# Designing a minibinder against UPF0102 protein DRI77_06845

The target is the bacterial UPF0102 protein DRI77_06845.

Target sequence: MNGWWRNERAGGWRITMSDARVKLGRRGEELAARELTGRGYEIVTRNWYCQAGEVDIVARRNEAWYFFEVRTRRGREFGPPEESVTPAKQQRMIDVALTYLGEHDLNDVDWRVGLVAVEMNRTGRLIRLEVYDSIT

Starting binder sequence: NQEERDAVMWALIRQQVADILAAMRGYRDLGRSGAISPEEAKRLTHEAIARIMAYYEAETERQLAELDQ

A model of the two together, with the target as the first chain:
């Protein structure tokens, strides 16, 4: 119930527990983009969508293209380790990356799929942030 | 078992990536040679990516189903 309400801008929808997760995810993405920028990445776009799915951050560094998923968790949240990405999830990330490259005429470029793992405590303070710039 | 399922998926992922990159290169070359317009090369590339993804989605489902039998 809490996470399945429709998101309508003018509909007067109430948001409860899913609002807290949305804010956590948005903060995690902001922290990730800031960290990547500090590491010399140029952020090209965020939250890019296509029929194959979504990628959280598209970035460039040293003429290579990076397609990052941002994974954010807080204390009691249950999820796979940031080092472990299932083949199904990695296929979706690859599909989105290849779709982006095809749509933008980026042939023969160096490209990689990556992960930014963001861990926060219950009050939203950053505990750990790790960048994995190639997870294939 | 899960190791067998993962191995099947990784092999198919690698094949799909190779096929898509080959298609992208092929249509780029046709566009550069003038055999098709740049707009046509882009359209054909997009269609090829979609077709290859659909093929591998079905093939993955088929091969995983065979493991479960």
């Amino acid at each position: 119930m809490n996470g399945w309400w429709r998101n309508e801008r003018a509909g007067g929808w109430r948001i409860t527990m899913s609002d807290a997760r949305v804010k956590l995810g948005r903060r995690g993405e902001e922290l990730a983009a800031r960290e990547l920028t500090g590491r010399g990445y140029e952020i090209v776009t965020r939250n890019w969508y296509c029929q194959a799915g979504e990628v959280d951050i598209v970035a460039r560094r040293n003429e290579a293209w990076y397609f990052f998923e941002v994974r954010t968790r807080r204390g009691r949240e249950f999820g796979p380790p940031e080092e472990s990405v299932t083949p199904a999830k990695q296929q979706r990330m690859i599909d989105v990356a290849l779709t982006y490259l095809g749509e933008h005429d980026l042939n023969d470029v160096d490209w990689r799929v990556g992960l930014v793992a963001v861990e926060m405590n219950r009050t939203g303070r950053l505990i750990r942030l790790e960048v994995y710039d190639s997870i294939t | 078992n899960q190791e067998e399922r993962d191995a099947v998926m990784w092999a198919l992922i690698r094949q799909q990536v190779a096929d898509i990159l080959a298609a992208m290169r092929g249509y780029r070359d046709l566009g550069r040679s003038g055999a098709i317009s740049p707009e046509e090369a882009k359209r054909l590339t997009h269609e090829a990516i979609a077709r290859i993804m659909a093929y591998y989605e079905a093939e993955t489902e088929r091969q995983l189903a065979e493991l479960d039998q």

Every structure described here, and every gain, loss or lack of change in binding, is computed rather than measured.

## The target's P87 region and other helix contacts

If the binder carried M9E and W10F, would its predicted binding get stronger? Both positions lie in binder helix 1, where M9 rests against target P87 and A88, and W10 against target P87 and Q90.

No, it is predicted to weaken. The design has no reliable bound position, so its new contacts are unknown. Glutamate's charge may suit a proline and alanine surface poorly, but either replacement could be responsible. The starting binder remains the parent sequence, the best so far and the basis for the next design.

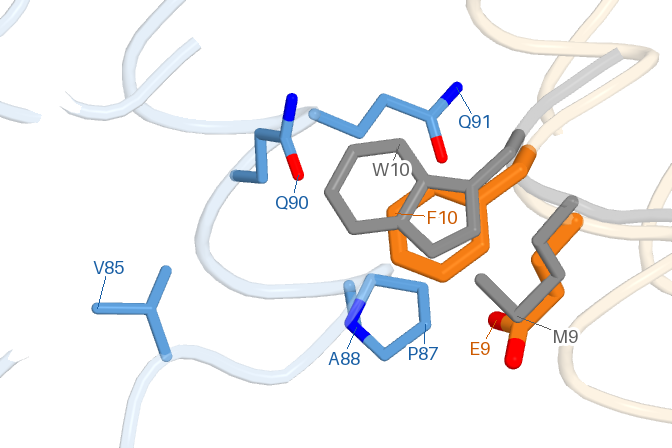
W10F and M9E are shown near target P87, A88 and Q90, with old side chains in gray, new ones in orange and target residues in blue. These views use one predicted model apiece and draw its polar contacts as dashes; some don't hold up in repeat predictions, and the text doesn't count them.

Does the design with W10I and H46W lose predicted affinity? Binder W10 sits on target P87 and Q90, while H46, in helix 2, only grazes target Q51 and E103.

Yes, the predicted loss is large, and the binder's placement becomes uncertain. Isoleucine lacks a flat ring to lay against proline, and tryptophan may be too bulky at position 46, though the two effects cannot be separated.

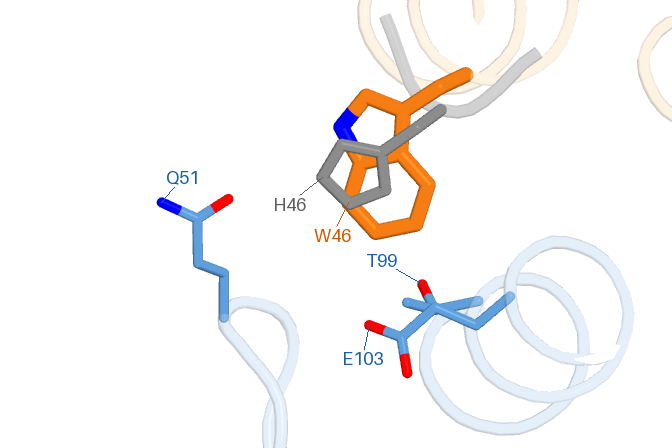
H46W is shown beside target Q51, T99 and E103.

Up, down or flat: where does modelled binding go after W10Y and R28P? Binder W10 covers target P87 and Q90. Farther along helix 1, R28 leans on target N107 and forms a salt bridge with target D108.

Sharply down, with no dependable model of the complex. Proline cannot keep that salt bridge and tends to disrupt helices, which makes it a plausible cause, although tyrosine may contribute.

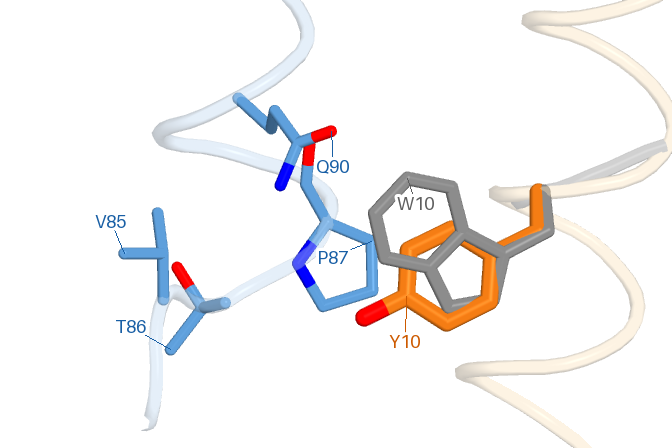
W10Y is overlaid on the earlier design's pose, near target T86, P87 and Q90.

Suppose the parent sequence acquires D6T and I20A: which way would binding move? In helix 1, D6 touches target P87 and I20 lies against target L98.

Far downward, by the prediction, and no clear binding arrangement emerges. Alanine may be too short to keep the hydrophobic contact with leucine, but the loss of the aspartate could also matter.

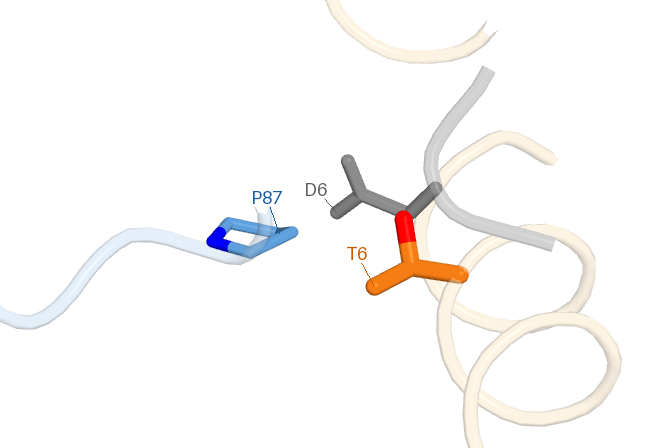
D6T is shown next to target P87.

How do I13Y and Q16H look for binding? Midway along helix 1, I13 nestles against target P87 and Q91, and Q16 hydrogen bonds to target Q91 and D95.

Poor: predicted binding deteriorates greatly, and the new contacts cannot be assigned. Tyrosine might crowd the interface, or histidine's rigid ring might miss the hydrogen bonds that flexible glutamine reaches.

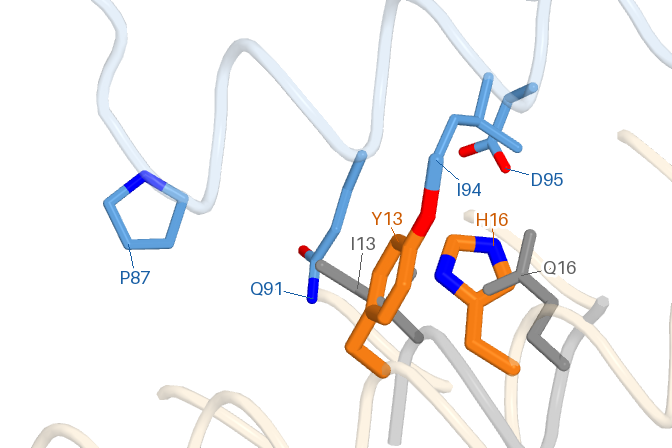
I13Y and Q16H are shown with target P87, Q91, I94 and D95.

If the binder carried M9K alone, would it be expected to bind more strongly? The methionine offers an uncharged, flexible chain to target P87 and A88.

No, it is expected to bind much more weakly, without a well-defined pose. This time position 9 is isolated. Together with the earlier design containing M9E, the result suggests that this nonpolar patch of the target accommodates charge poorly.

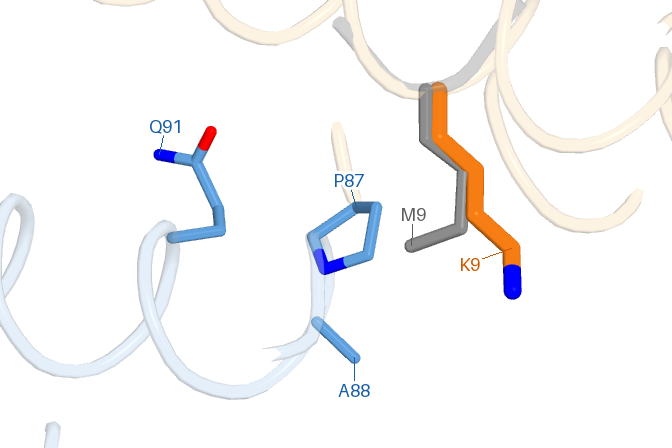
M9K is shown near target P87, A88 and Q91.

## Along the target's surface from I94 to E103

Does the I49K design lose affinity in the model? I49, in binder helix 2, lightly brushes target L98, T99 and G102.

Yes, a great deal of modelled affinity is lost, and the docking is unreliable. The isoleucine's faint contacts hardly explain so large a drop. Lysine may bring charge into a sheltered spot or disturb how the binder's helices fit together.

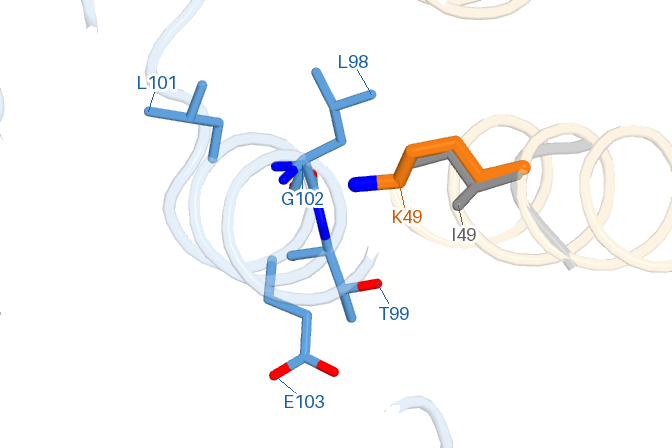
I49K is overlaid on the earlier design's pose, beside target L98, T99 and G102.

Is predicted binding up, down or flat after I20H and M24Y? These binder residues sit a turn apart in helix 1, with I20 against target L98 and M24 against target L101.

Down by a wide margin, leaving the bound arrangement unresolved. The target's leucines may prefer aliphatic partners to rings bearing polar groups, though neither replacement is tested alone.

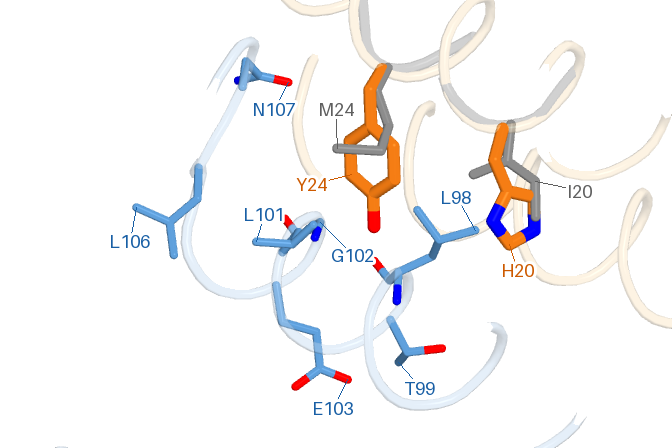
M24Y and I20H are overlaid on the earlier design's pose, near target L98, L101 and N107.

Were the parent sequence to acquire I13T and V17Y, which direction would binding take? Binder I13 contacts target P87 and Q91, while V17, a turn later, just reaches target I94, L98 and W111.

Steeply downward, the prediction says, and it offers no trustworthy pose. Tyrosine may not fit where valine does, and threonine supplies less nonpolar surface than isoleucine. Either could account for the drop.

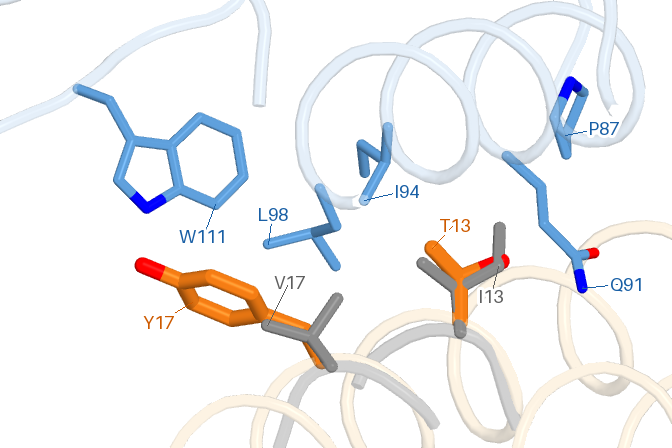
I13T and V17Y are shown with target P87, Q91, I94, L98 and W111.

How does H46R look for binding? The histidine, in binder helix 2, makes only glancing contact with target Q51 and E103.

Promising: predicted binding improves greatly, and H46R enters the parent sequence. The arginine has no persistent target partner in this model, so direct contacts do not explain the gain. Its positive charge may complement acidic target residues such as E103, or it may stabilize the helix better than histidine.

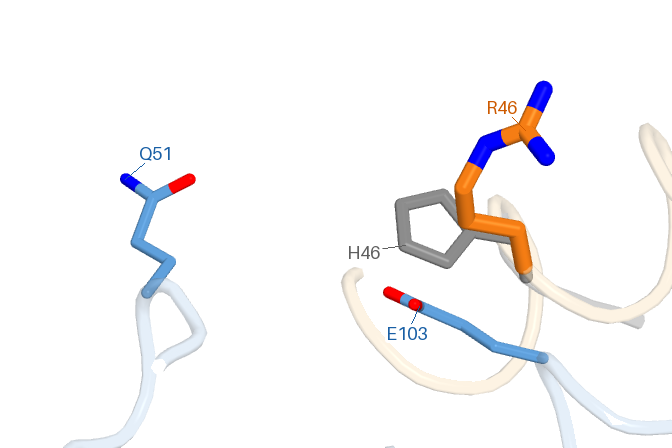
H46R is shown near target Q51 and E103.

If the binder now carried I20H and K42N, would modelled binding strengthen? Binder I20 rests on target L98. In helix 2, K42 lies along target E103 and hydrogen bonds to its backbone.

No, it weakens severely in the model, with no settled placement. Asparagine may be too short to stand in for lysine. I20H has now appeared in two much poorer designs, which suggests, without proving, that position 20 needs a hydrophobic side chain.

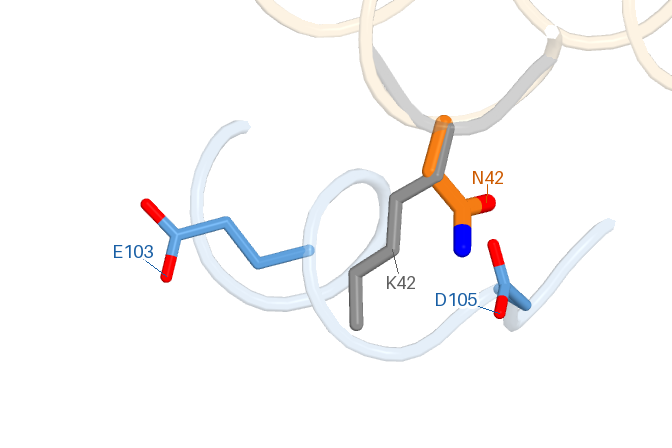
K42N is overlaid on the earlier design's pose, beside target E103 and D105.

Does the design with D6N and K42Y give up predicted affinity? Binder D6 meets target P87, while K42 touches target E103 and donates a hydrogen bond to its backbone.

Yes, predicted affinity falls a long way, and the complex is too uncertain to read. Both replacements remove a charge. Losing lysine beside an acidic stretch of the target may be costly, but D6N could share the blame.

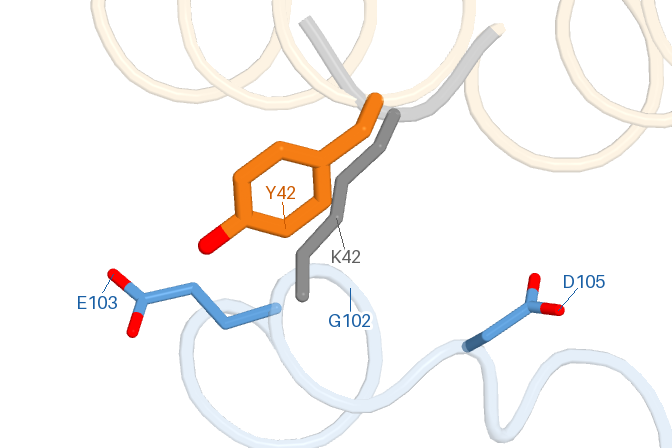
K42Y is shown with target G102, E103 and D105.

## Binder helix 1 between target P87 and W111

Up, down or flat: what is expected of binding after N1G and W10F? N1, at the binder's tip, has no lasting contact with the target, while W10 lies on target P87 and Q90.

Up, in the prediction, and both replacements join H46R in the parent sequence. Binder G1 likewise finds no regular partner, and F10 keeps the tryptophan's contacts. The smaller ring may fit the proline more neatly, although an effect of glycine cannot be excluded.

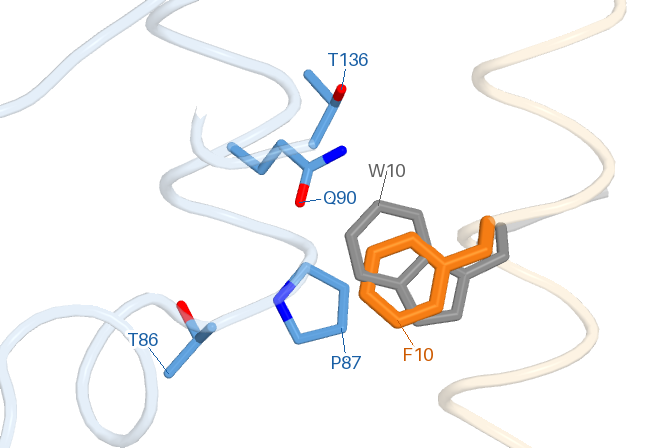
W10F is shown near target T86, P87 and Q90.

Suppose the parent sequence takes on M9Q and L21K: where would binding move? In helix 1, M9 touches target P87 and A88, and L21 sits against target L98.

Strongly upward, by the prediction, and both replacements are carried forward. Binder Q9 stays on target P87, while K21 lies against target W111 and hydrogen bonds to its backbone. Lysine plausibly suits this strand because its hydrocarbon stem can cover nonpolar surface while its amine reaches a carbonyl.

The binder also shifts. Its F10, I13 and V17 gain packing against target T86, P87 and I94, respectively. Meanwhile, binder I13 leaves target Q91, Q16 loses its hydrogen bond to target D95, and M24 leaves target L101. The gain may come from either replacement or from the rearrangement as a whole.

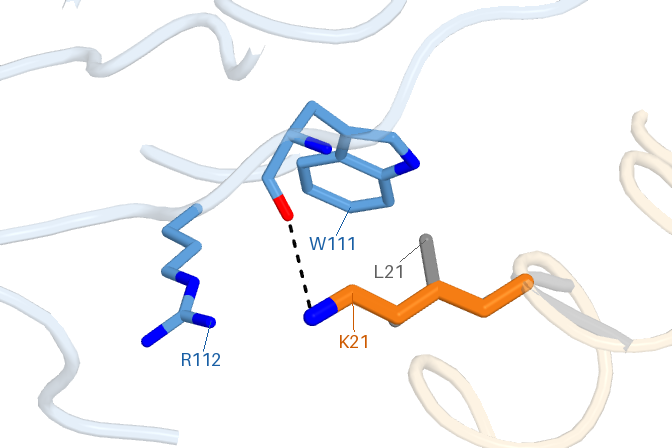
L21K is shown beside target W111 and R112, with the old binder overlaid on the new pose.

What is the outlook for binding with I13Q? In the shifted arrangement, binder I13 rests on target P87.

Unremarkable: predicted binding is about the same, and the parent sequence keeps isoleucine. The glutamine hydrogen bonds to target Q90, Q91 and the backbone of P87, and presses against target Q90 and I94. Binder K42 also gains contact with target D105. The new hydrogen bonds may only repay the cost of taking polar groups out of water.

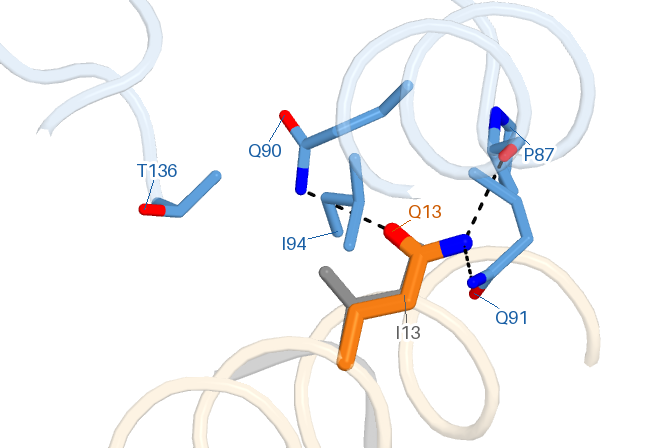
I13Q is shown among target P87, Q90, Q91 and I94.

If the binder carried K21G, would its computed binding get stronger? The lysine lies against target W111 and hydrogen bonds to its backbone.

No, computed binding becomes far weaker, no convincing pose remains, and K21 stays. Glycine has no side chain to make either contact and tends to loosen helices, so both effects probably contribute.

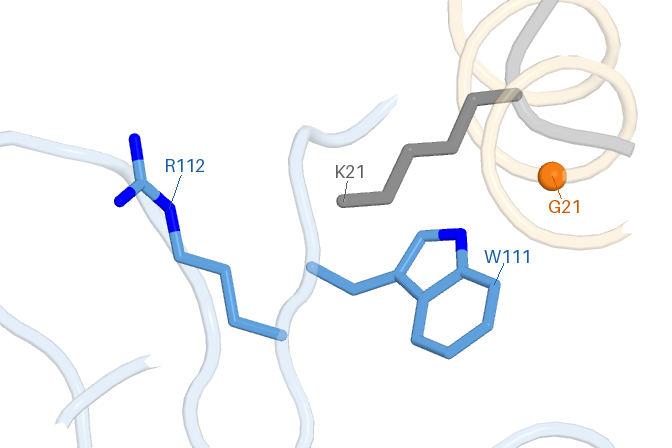
K21G is overlaid on the earlier design's pose, near target W111 and R112.

## The interface as a whole

The best design carries N1G, M9Q, W10F, L21K and H46R. It is predicted to bind far better than the starting binder, and its interface is modelled with confidence.

Final binder sequence: GQEERDAVQFALIRQQVADIKAAMRGYRDLGRSGAISPEEAKRLTREAIARIMAYYEAETERQLAELDQ

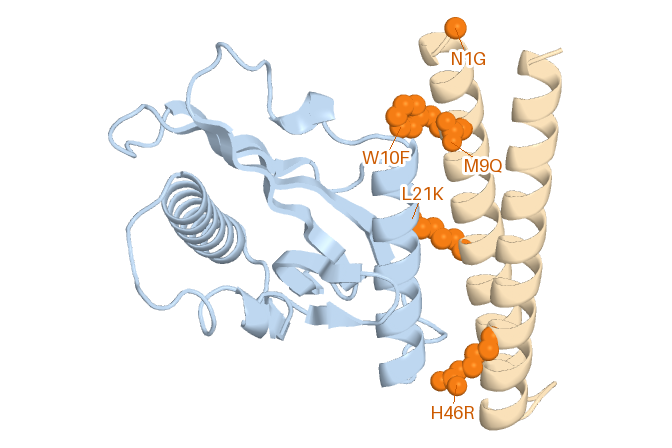
The whole final complex is shown with the target in pale blue, the binder in pale orange and side chains that differ from the start as orange spheres.

The predictions favor a binder whose first helix surrounds target P87 using D6, Q9, F10 and I13. Position 9 appears to need an uncharged side chain, phenylalanine suits position 10, and position 13 accepts isoleucine or glutamine. Farther along, binder Q16 hydrogen bonds to target Q91, and nonpolar side chains cover the middle: V17 on target I94 and W111, I20 and M53 on target L98, and M24 on target N107 and W111.

They also favor long, positive side chains in particular places. Binder K21 reaches the backbone of target W111. In the final model, binder R28 forms a salt bridge with target D110, K42 and R46 pair with target D105, and R46 also hydrogen bonds to the backbone of target G102.

The clearest things to avoid are lysine at binder position 9 or 49 and glycine at 21. Less certainly, because the evidence comes from paired replacements, the predictions disfavor alanine or histidine at 20, tyrosine at 13, 17 or 24, proline at 28, and giving up the lysine at 42.